# Shaping a nanobody against a Rhizobiaceae nucleotidyltransferase

The target is a nucleotidyltransferase from Rhizobiaceae, or possibly one domain of it, and the binder is a nanobody.

Target sequence: MTLIRLTPEGDDLWPFEMDDRLAAIDGFMYAVGVERYWIAGGYFRDQEAGIPFKDIDVFIPGSDPLPNDGSCIRYDLASAAVATIAGAEVNFIRLFHAHTLETVLKRMDIGICQIGRDRVEGTVVTQAYLDDVTNRTLTLMTRPETEADFDHIKRVKAKFPEHKVVCAFP

Starting nanobody: ELQLVESGGGLVQAGGSLTVSCAASGRSTSASYMGWSRQAPGKERELVAVINYYSVPKYADTVKGRFTISRDNAKNTLYLQMNSLKPEDTAMYYCAARDLRQGGKTYWGQGTQVTVSG

In silico complex, binder last:
């Protein structure tokens, strides 16, 4: 696994705190029969920084049905649906090419967003995430192309104003 | 090599307060998870509090509302303010730091004794 565990290895004295919102999402996914999904991105980033989150993203492999499909919005490479679970807005996002938590994290556009839940290892991150928190950067992992890409960068910069935007590409 | 040295332990009356400190040297801890664990005689070591690289704390239920963890990255120092102390808080208190950039190695101090009488 190339993902990095945030909790100390081999020290079962570190508390594994139950996240009631994630537990409720897991229960919902069980009830609707979706077994493969990943929870990742801004929720965990914001929780680590102690700032308010907006929503929780749940990523589902491209062949699996989306929960709450009646609200589905389709895109070229993804589709999304929304629900409210345990008082939080939850976005269900189908990714047509993602197969593992690592692939979900590594496709995220900003290094500091590459954080998620591994069901065994707890909170896990990429090296790009660690570089961003260590160096106080917002590393653009891919060249932004759309208005939505630029808007996302602006929203993240507003939440982390002390972090300097840098590029991982020429 | 990162080294951690605790200080500030001692004897205190029940209901009293005490602050223990952990001075780090050898490397900056600003990008590290840091924390306090404690071990009473005959008991297993237990986590008391942790603080991350954004200074966001988490506490064991047994100390919530009574203990405050903080860090001063400029001084490379971790603190634990302990209020409303009880005899069951008597333990050796250990500082820990996990340096995420060095493969996640955890460094431990030698401990400082806190004894709560009464």
């Amino acid at each position: 696994m190339t993902l990095i565990r945030l909790t100390p290895e081999g020290d079962d004295l570190w508390p594994f705190e139950m996240d009631d919102r994630l537990a409720a999402i897991d229960g919902f996914m069980y009830a609707v029969g979706v077994e493969r999904y990943w929870i990742a991105g801004g929720y965990f980033r914001d929780q680590e920084a102690g700032i308010p989150f907006k929503d929780i993203d749940v990523f589902i492999p491209g062949s699996d049905p989306l929960p709450n499909d009646g609200s589905c919005i389709r895109y070229d490479l993804a589709s999304a649906a929304v629900a409210t679970i345990a008082g939080a807005e939850v976005n269900f996002i189908r990714l047509f090419h993602a197969h593992t938590l690592e692939t979900v994290l590594k496709r995220m556009d900003i290094g500091i967003c590459q954080i998620g839940r591994d069901r065994v290892e707890g909170t896990v991150v990429t090296q790009a995430y660690l570089d961003d928190v260590t160096n106080r950067t917002l590393t653009l992992m891919t060249r932004p192309e759309t208005e939505a890409d630029f808007d996302h960068i602006k929203r993240v910069k507003a939440k982390f104003p002390e972090h300097k935007v840098v590029c991982a590409f020429p | 090599e990162l080294q951690l040295v605790e200080s500030g332990g001692g004897l205190v009356q029940a209901g009293g307060s005490l602050t223990v400190s952990c001075a780090a040297s050898g490397r900056s801890t600003s990008a590290s998870y840091m924390g306090w664990s404690r071990q009473a005689p005959g008991k297993e070591r237990e986590l008391v509090a942790v603080i991350n690289y954004y200074s966001v704390p988490k506490y064991a239920d047994t100390v919530k509302g009574r203990f405050t963890i903080s860090r001063d990255n400029a001084k490379n120092t971790l603190y634990l303010q302990m209020n409303s102390l009880k005899p069951e808080d008597t333990a050796m208190y250990y500082c820990a730091a996990r340096d995420l950039r060095q493969g996640g190695k955890t460094y431990w101090g030698q401990g400082t004794q806190v004894t709560v009488s009464g």

Numbering runs sequentially along each chain and follows no antibody scheme. Every structure and binding outcome here comes from prediction, and none has been measured.

The site has a loop side, including target Arg5 to Pro8 and Asp12 to Phe16, and a largely helical side, where target Glu48, Ala49, Tyr129, Val133 and Thr134 are joined by the loop residue Phe160. At the start, binder CDR2 covers the helical side, binder Arg98 in CDR3 reaches the loop backbone, and binder Leu47 and Val50 rest against target Trp14. Each mutant is built from the running best, and its edits carry forward only if it takes that place.

## The Trp14 flank and the CDR2 tip

Introduced into the binder, Gly35Asp and Tyr59Trp give a predicted affinity that is conserved, so the start remains the running best. In CDR1, Gly35 only grazes target Trp14, and the aspartate only grazes target Pro8. Position 59 in CDR2 has no lasting contact with either ring in place, so neither edit disturbs much of the interface.

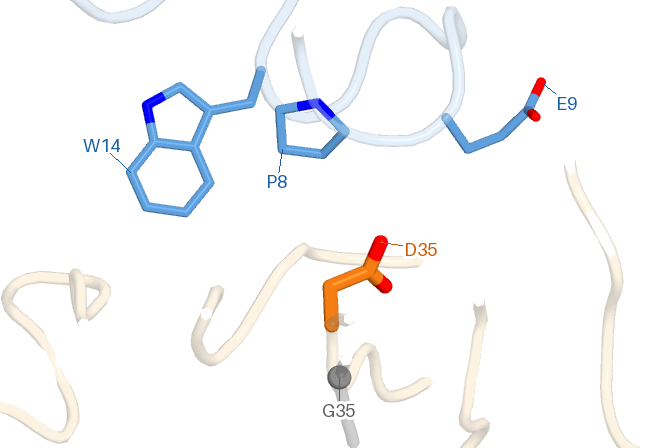
Gly35Asp is shown with the old residue in gray, the new in orange, and target Pro8, Glu9 and Trp14 in blue. Each close-up shows one of several predicted models, with close polar atoms joined by dashes; the text goes by what most predictions agree on, which may be fewer bonds.

For Tyr54Leu with Thr106Tyr, the computed binding outlook is strongly negative. Binder Tyr54 lies against target Glu48, Ala49, Val133 and Arg136 and hydrogen-bonds to His163, while Thr106 in CDR3 has no steady partner. The mutant cannot be placed reliably on the target. Losing the ring at 54 is a plausible cause, although added bulk at 106 may contribute.

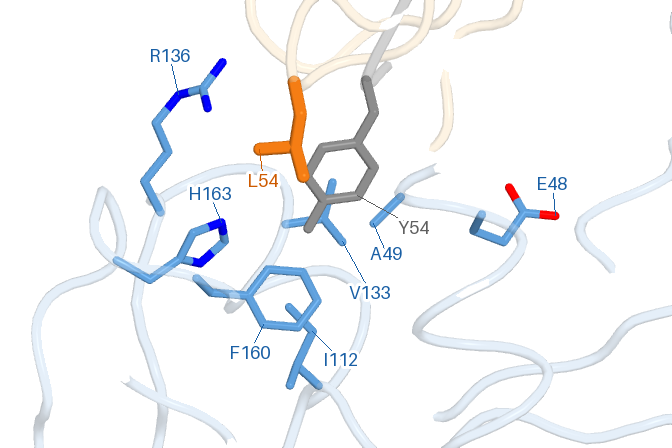
Tyr54Leu is shown among target Glu48, Ala49, Val133, Arg136 and His163.

Against the target, the Met34Tyr and Tyr54Phe form is predicted to perform better than the running best, and both edits carry forward. Phe54 keeps target Glu48, Ala49 and Val133, gives up Arg136 and the His163 bond, and gains Phe160. A wholly nonpolar ring may suit these neighbors. Position 34 in CDR1 merely loses a faint contact with target Trp14, but its share cannot be separated.

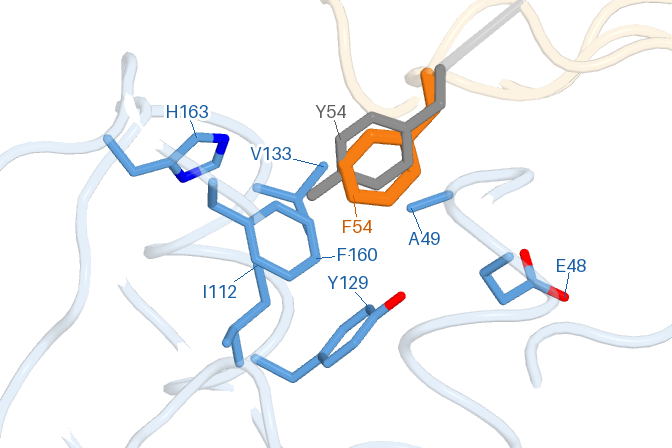
Tyr54Phe is shown with target Glu48, Ala49, Val133 and Phe160.

## CDR2 and its flanking loops

Together, Phe54Tyr and Arg98Tyr leave the modelled affinity about the same, and neither is kept. Binder Arg98 bonds to the backbone of target Thr7 but sits near the like charge of Arg5. Tyr98 bonds to both backbones and lies along target Leu6, Thr7 and Pro8. Losses may offset this: position 54 leaves target Glu48, and binder Arg101 releases target Asp131 and Thr134.

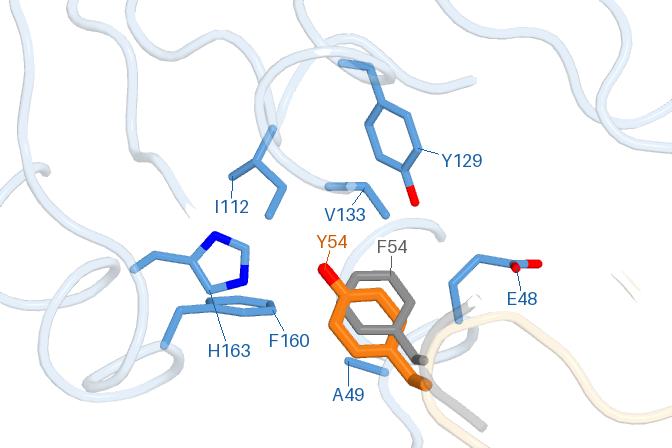
Phe54Tyr is shown beside target Glu48, Ala49, Val133 and Phe160.

With Val50Leu, Phe54Ile and Leu100Val, the predicted binding outlook is sharply negative. In the running best, binder Val50 meets target Trp14, binder Leu100 meets target Leu6, and the ring at 54 sits against the helical side. No dependable complex emerges for the mutant. All the replacements are hydrophobic, which suggests that shape matters as well as oiliness.

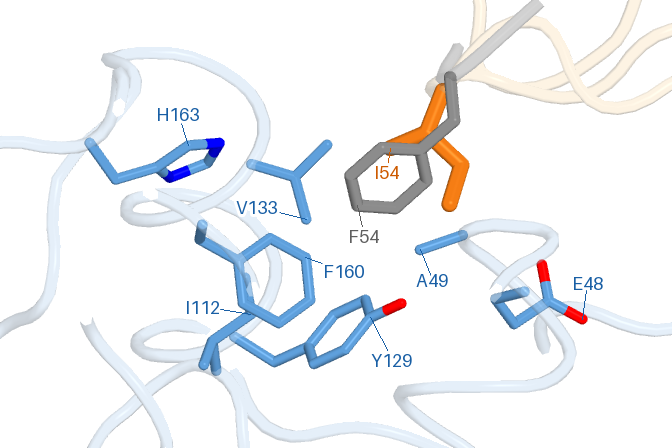
Phe54Ile is laid onto the earlier design's pose, near target Ala49, Val133 and Phe160.

The Ser30Gln, Asn52Tyr and Arg101Met form is expected to perform far worse than the running best. Binder Asn52 hydrogen-bonds to both the backbone and side chain of target Glu48, an arrangement tyrosine probably cannot copy. Methionine cannot reproduce the salt bridge from binder Arg101 to target Asp131, while binder Ser30 only brushes target Thr134. With the mutant's placement uncertain, the cause stays unresolved.

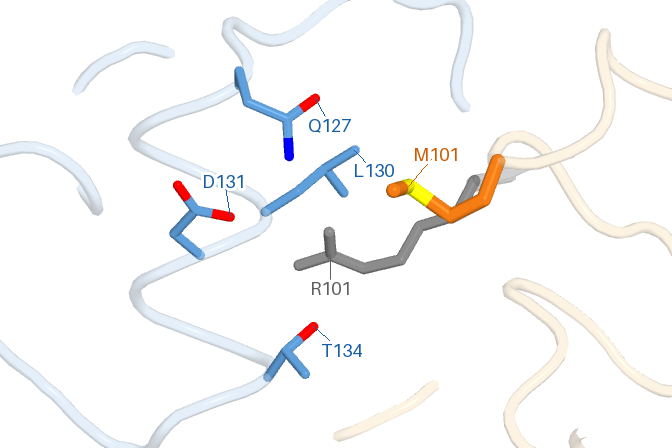
Arg101Met is laid onto the earlier design's pose, near target Asp131 and Thr134.

Introducing Ala31Asn and Lys58Met gives a computed affinity that is severely compromised. Ala31 in CDR1 has only glancing contact with target Thr134, as Lys58 in CDR2 has with target Glu17. Yet the mutant finds no convincing position on the target, a loss these contacts do not explain.

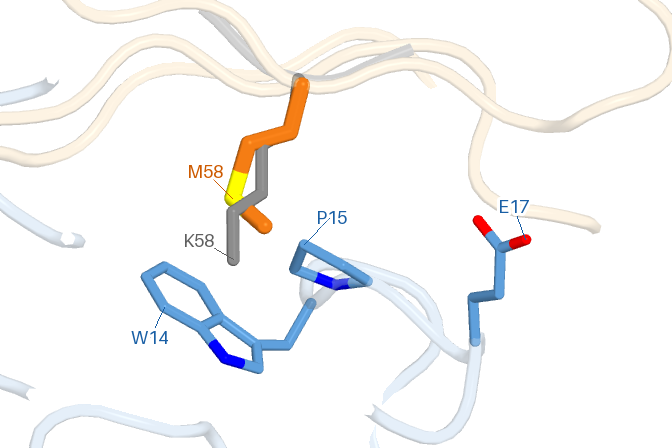
Lys58Met is shown near target Trp14, Pro15 and Glu17.

For Ala31Arg, Tyr53Phe and Leu100Trp, the modelled binding outlook is strongly negative. Binder Tyr53 rests on target Tyr129 and Val133, and phenylalanine keeps its ring but drops the hydroxyl. The other edits put much larger side chains beside target Thr134 and Leu6. Crowding is possible, though there is no trustworthy mutant complex to confirm it.

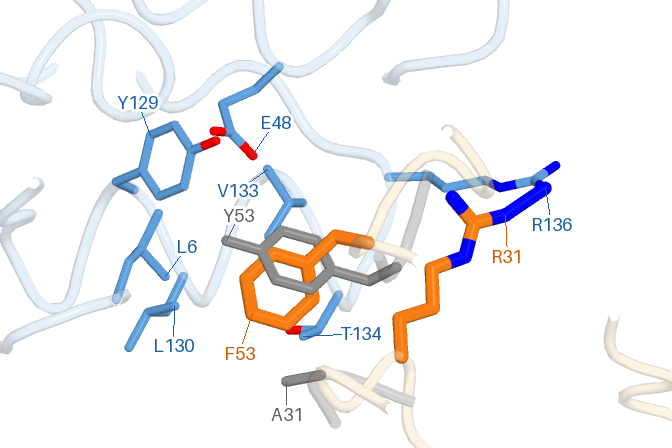
Tyr53Phe and Ala31Arg are shown with target Tyr129, Val133 and Thr134.

Against the target, the Tyr53Trp and Val56Ile form is predicted to perform worse than the running best. Both edits enlarge CDR2 residues already in contact, position 53 with target Tyr129 and Val133, and position 56 with target Ala49. The new geometry is uncertain, but this face may have little spare room.

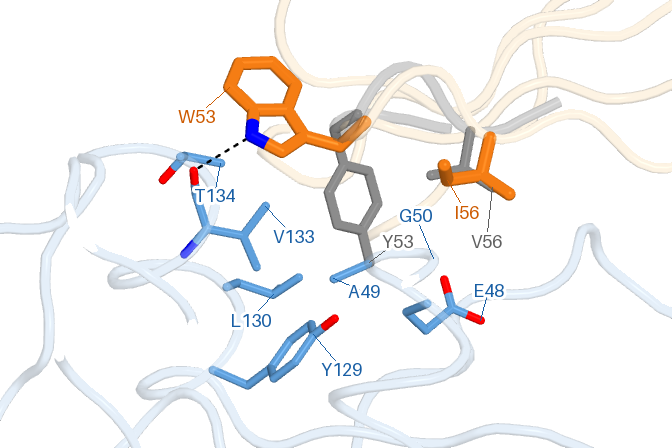
Tyr53Trp and Val56Ile are shown with target Ala49, Gly50, Tyr129 and Val133.

## The target's N-terminal loop

Introduced together, Ala31Val and Arg98Tyr give an improved predicted affinity, and both carry forward. Tyr98 keeps the bond to the target Thr7 backbone and lies against Thr7 and Pro8, probably also relieving repulsion from target Arg5. Val31 has no steady contact in this model. Elsewhere, binder Leu47, Val50 and Lys58 gain target Phe16, while binder Arg101 loses its salt bridge.

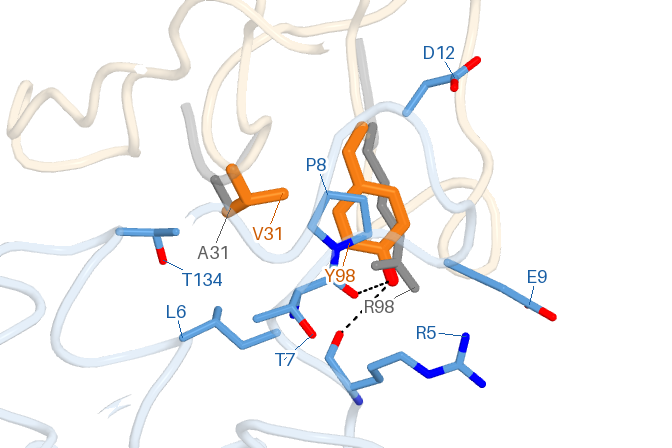
Arg98Tyr and Ala31Val are shown with target Arg5, Thr7, Pro8 and Thr134.

For Ser55Gly with Tyr98Arg, the computed binding outlook is negative. The restored arginine bonds to the target backbone at Arg5 and Thr7 but again brings like charges together, and new contacts from binder Tyr53 to target Leu6 and Tyr129 do not rescue the mutant. This fits a preference for tyrosine at 98, although glycine at the noncontacting position 55 could also loosen CDR2.

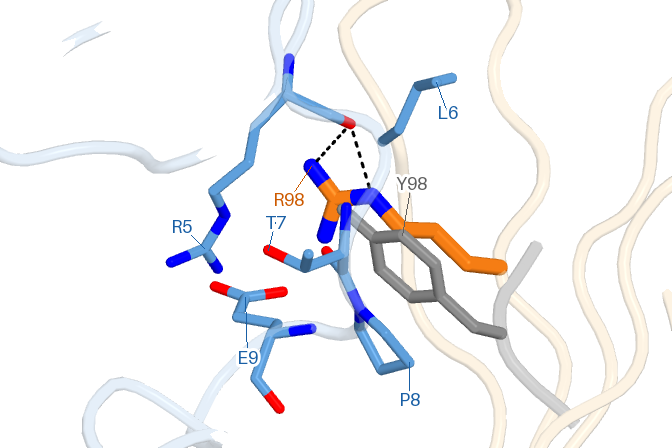
Tyr98Arg is shown beside target Arg5, Leu6, Thr7 and Pro8.

## The helical side

The Ser30Arg and Phe54Tyr form is expected to perform worse than the running best. Arg30 only skims target Gln127, Leu130 and Asp131, where serine had no steady contact. Tyr54 keeps target Ala49, Val133 and Phe160 but loses Glu48, and binder Tyr53 and Lys58 lose target Thr134 and Phe16, respectively. Either edit may shift how CDR2 sits.

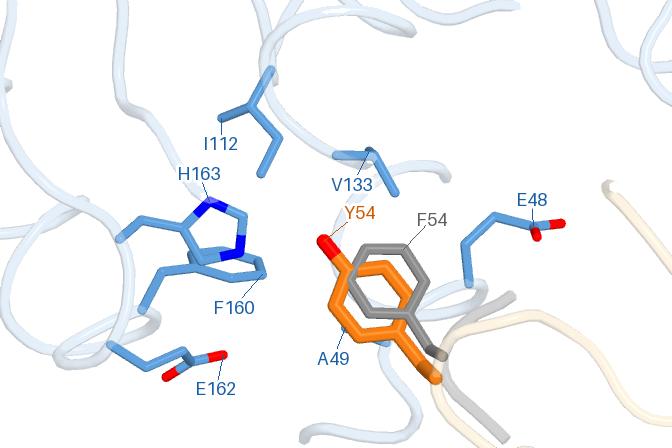
Phe54Tyr is shown among target Glu48, Ala49, Phe160 and His163.

Combining Tyr53His, Phe54Ile and Thr106Leu gives a modelled affinity that is badly compromised. Beforehand, binder Tyr53 touches target Val133 and Thr134, and binder Thr106 touches target Leu13. No reliable arrangement is found afterward. As in the earlier mutants with leucine or isoleucine at 54, the missing ring is a suspect, but it is never the only change.

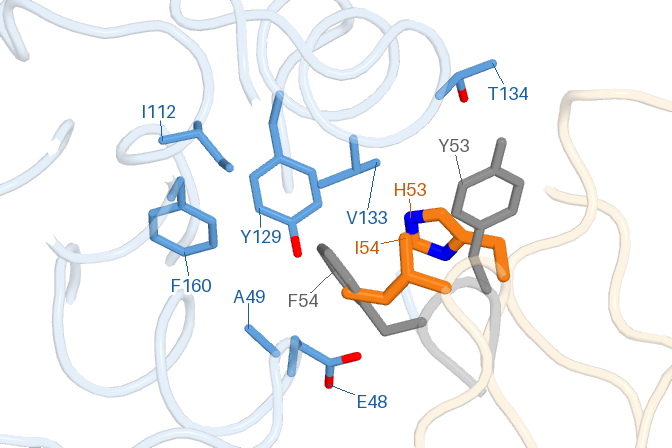
Phe54Ile and Tyr53His are shown with target Glu48, Val133, Thr134 and Phe160.

## CDR1 and CDR3

With Tyr34Leu, Ala96Tyr and Arg101Thr, the predicted binding outlook is positive, and all three carry forward. Positions 34 and 101 have no steady contact before or after, and Tyr96 only just reaches target Trp14. The benefit may be indirect, since binder Tyr53 now hydrogen-bonds to target Glu48 and Tyr129 and leans on the latter. It leaves target Thr134, and binder Leu47 leaves target Phe16.

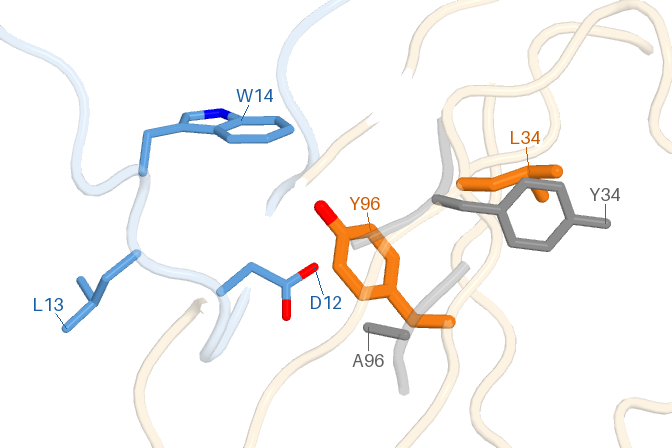
Ala96Tyr and Tyr34Leu are shown with target Asp12, Leu13 and Trp14.

Against the target, the Val31Asn, Tyr96Ala and Tyr98Trp form is computed to perform far worse than the running best. Tyr98 now lies along target Arg5 to Pro8 and bonds to the Arg5 backbone, whereas tryptophan keeps only Pro8, making it the likeliest cause. Ala96 also loses the light touch on target Trp14, while either residue at 31 meets target Thr134.

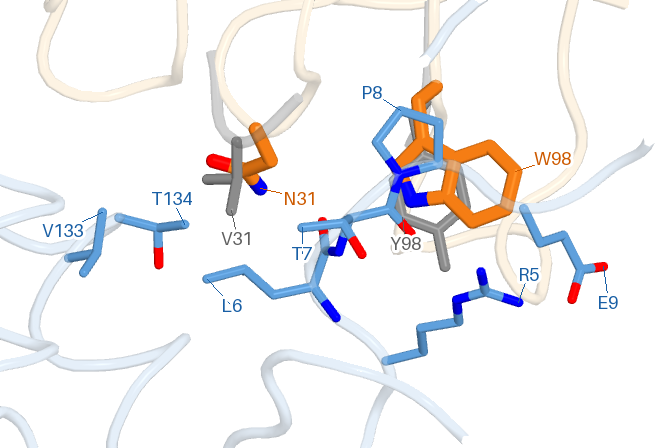
Tyr98Trp and Val31Asn are shown with target Arg5 to Pro8 and Thr134.

## Around target Glu48

Introduced into the binder, Asn52Arg and Gly103Arg give a predicted affinity that is greatly compromised. Arginine might seem a natural partner for target Glu48, but its long side chain probably cannot match the close bonding of the compact asparagine. Gly103, which grazes target Ile4, may also lend CDR3 needed flexibility. The mutant has no well-defined placement to distinguish these explanations.

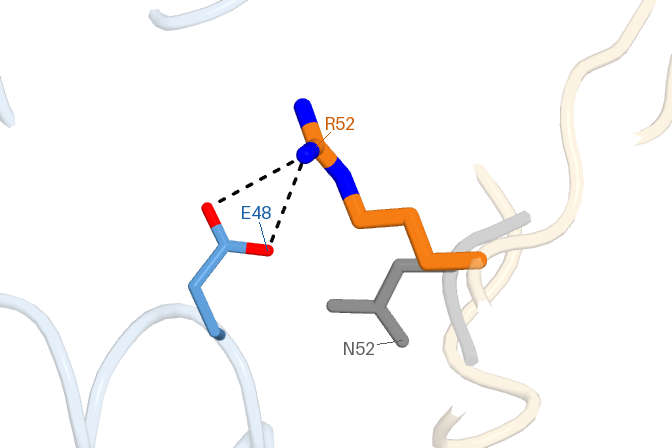
Asn52Arg is shown beside target Glu48.

For Tyr33Ala with Phe54Tyr, the modelled binding outlook is negative. Tyr33 in CDR1 spans the site, touching target Leu6 and Trp14 while hydrogen-bonding to Glu48, and alanine does none of this. That loss probably matters, though position 54 also leaves target Val133 and binder Leu47 leaves target Pro15.

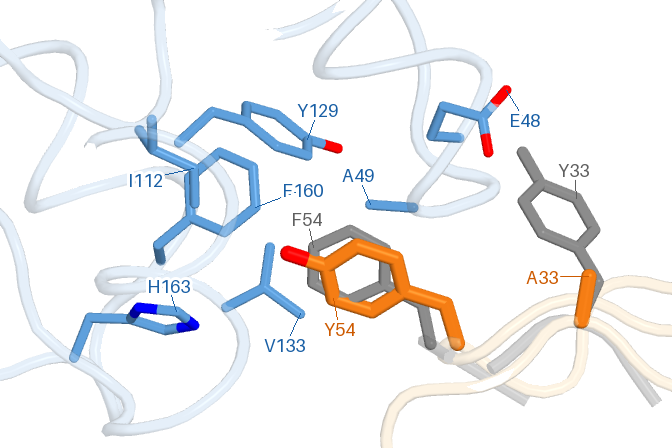
Phe54Tyr and Tyr33Ala are shown with target Glu48, Ala49, Val133 and Phe160.

## The whole interface

The overall best differs from the start by Ala31Val, Met34Leu, Tyr54Phe, Ala96Tyr, Arg98Tyr and Arg101Thr. It is predicted to bind far better than the start, with moderate confidence in the modelled interface.

Final nanobody: ELQLVESGGGLVQAGGSLTVSCAASGRSTSVSYLGWSRQAPGKERELVAVINYFSVPKYADTVKGRFTISRDNAKNTLYLQMNSLKPEDTAMYYCYAYDLTQGGKTYWGQGTQVTVSG

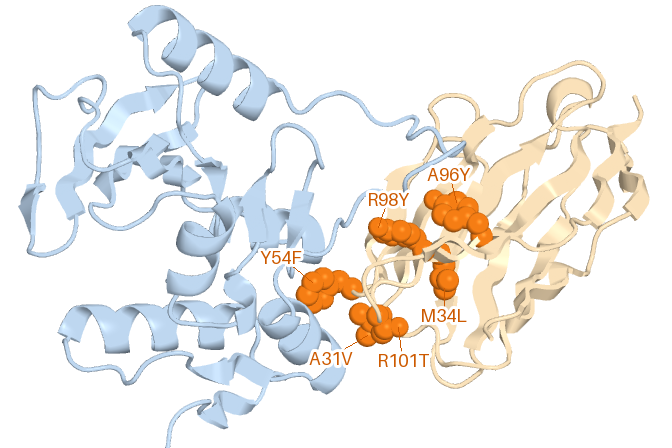
The final complex shows the target in pale blue and the binder in pale orange, with side chains that differ from the start as orange spheres.

On the helical side, the predictions favor neutral hydrogen-bond donors around target Glu48, supplied by binder Tyr33, Asn52 and Tyr53. Beside them they favor phenylalanine at 54, against target Ala49, Val133 and Phe160, with compact valines at 31 and 56.

On the loop side, they favor tyrosine at binder position 98, lying along target Arg5 to Pro8. Binder Leu47 and Val50 give nonpolar cover to target Trp14, as binder Leu100 does to target Leu6. A salt bridge from position 101 appears dispensable.

The predictions disfavor designs with an aliphatic residue at 54, a long or bulky one at 52, a replacement for Tyr33 or Tyr53, asparagine or arginine at 31, or arginine or tryptophan at 98. Because every mutant combines edits, each of these preferences is an inference from the series as a whole.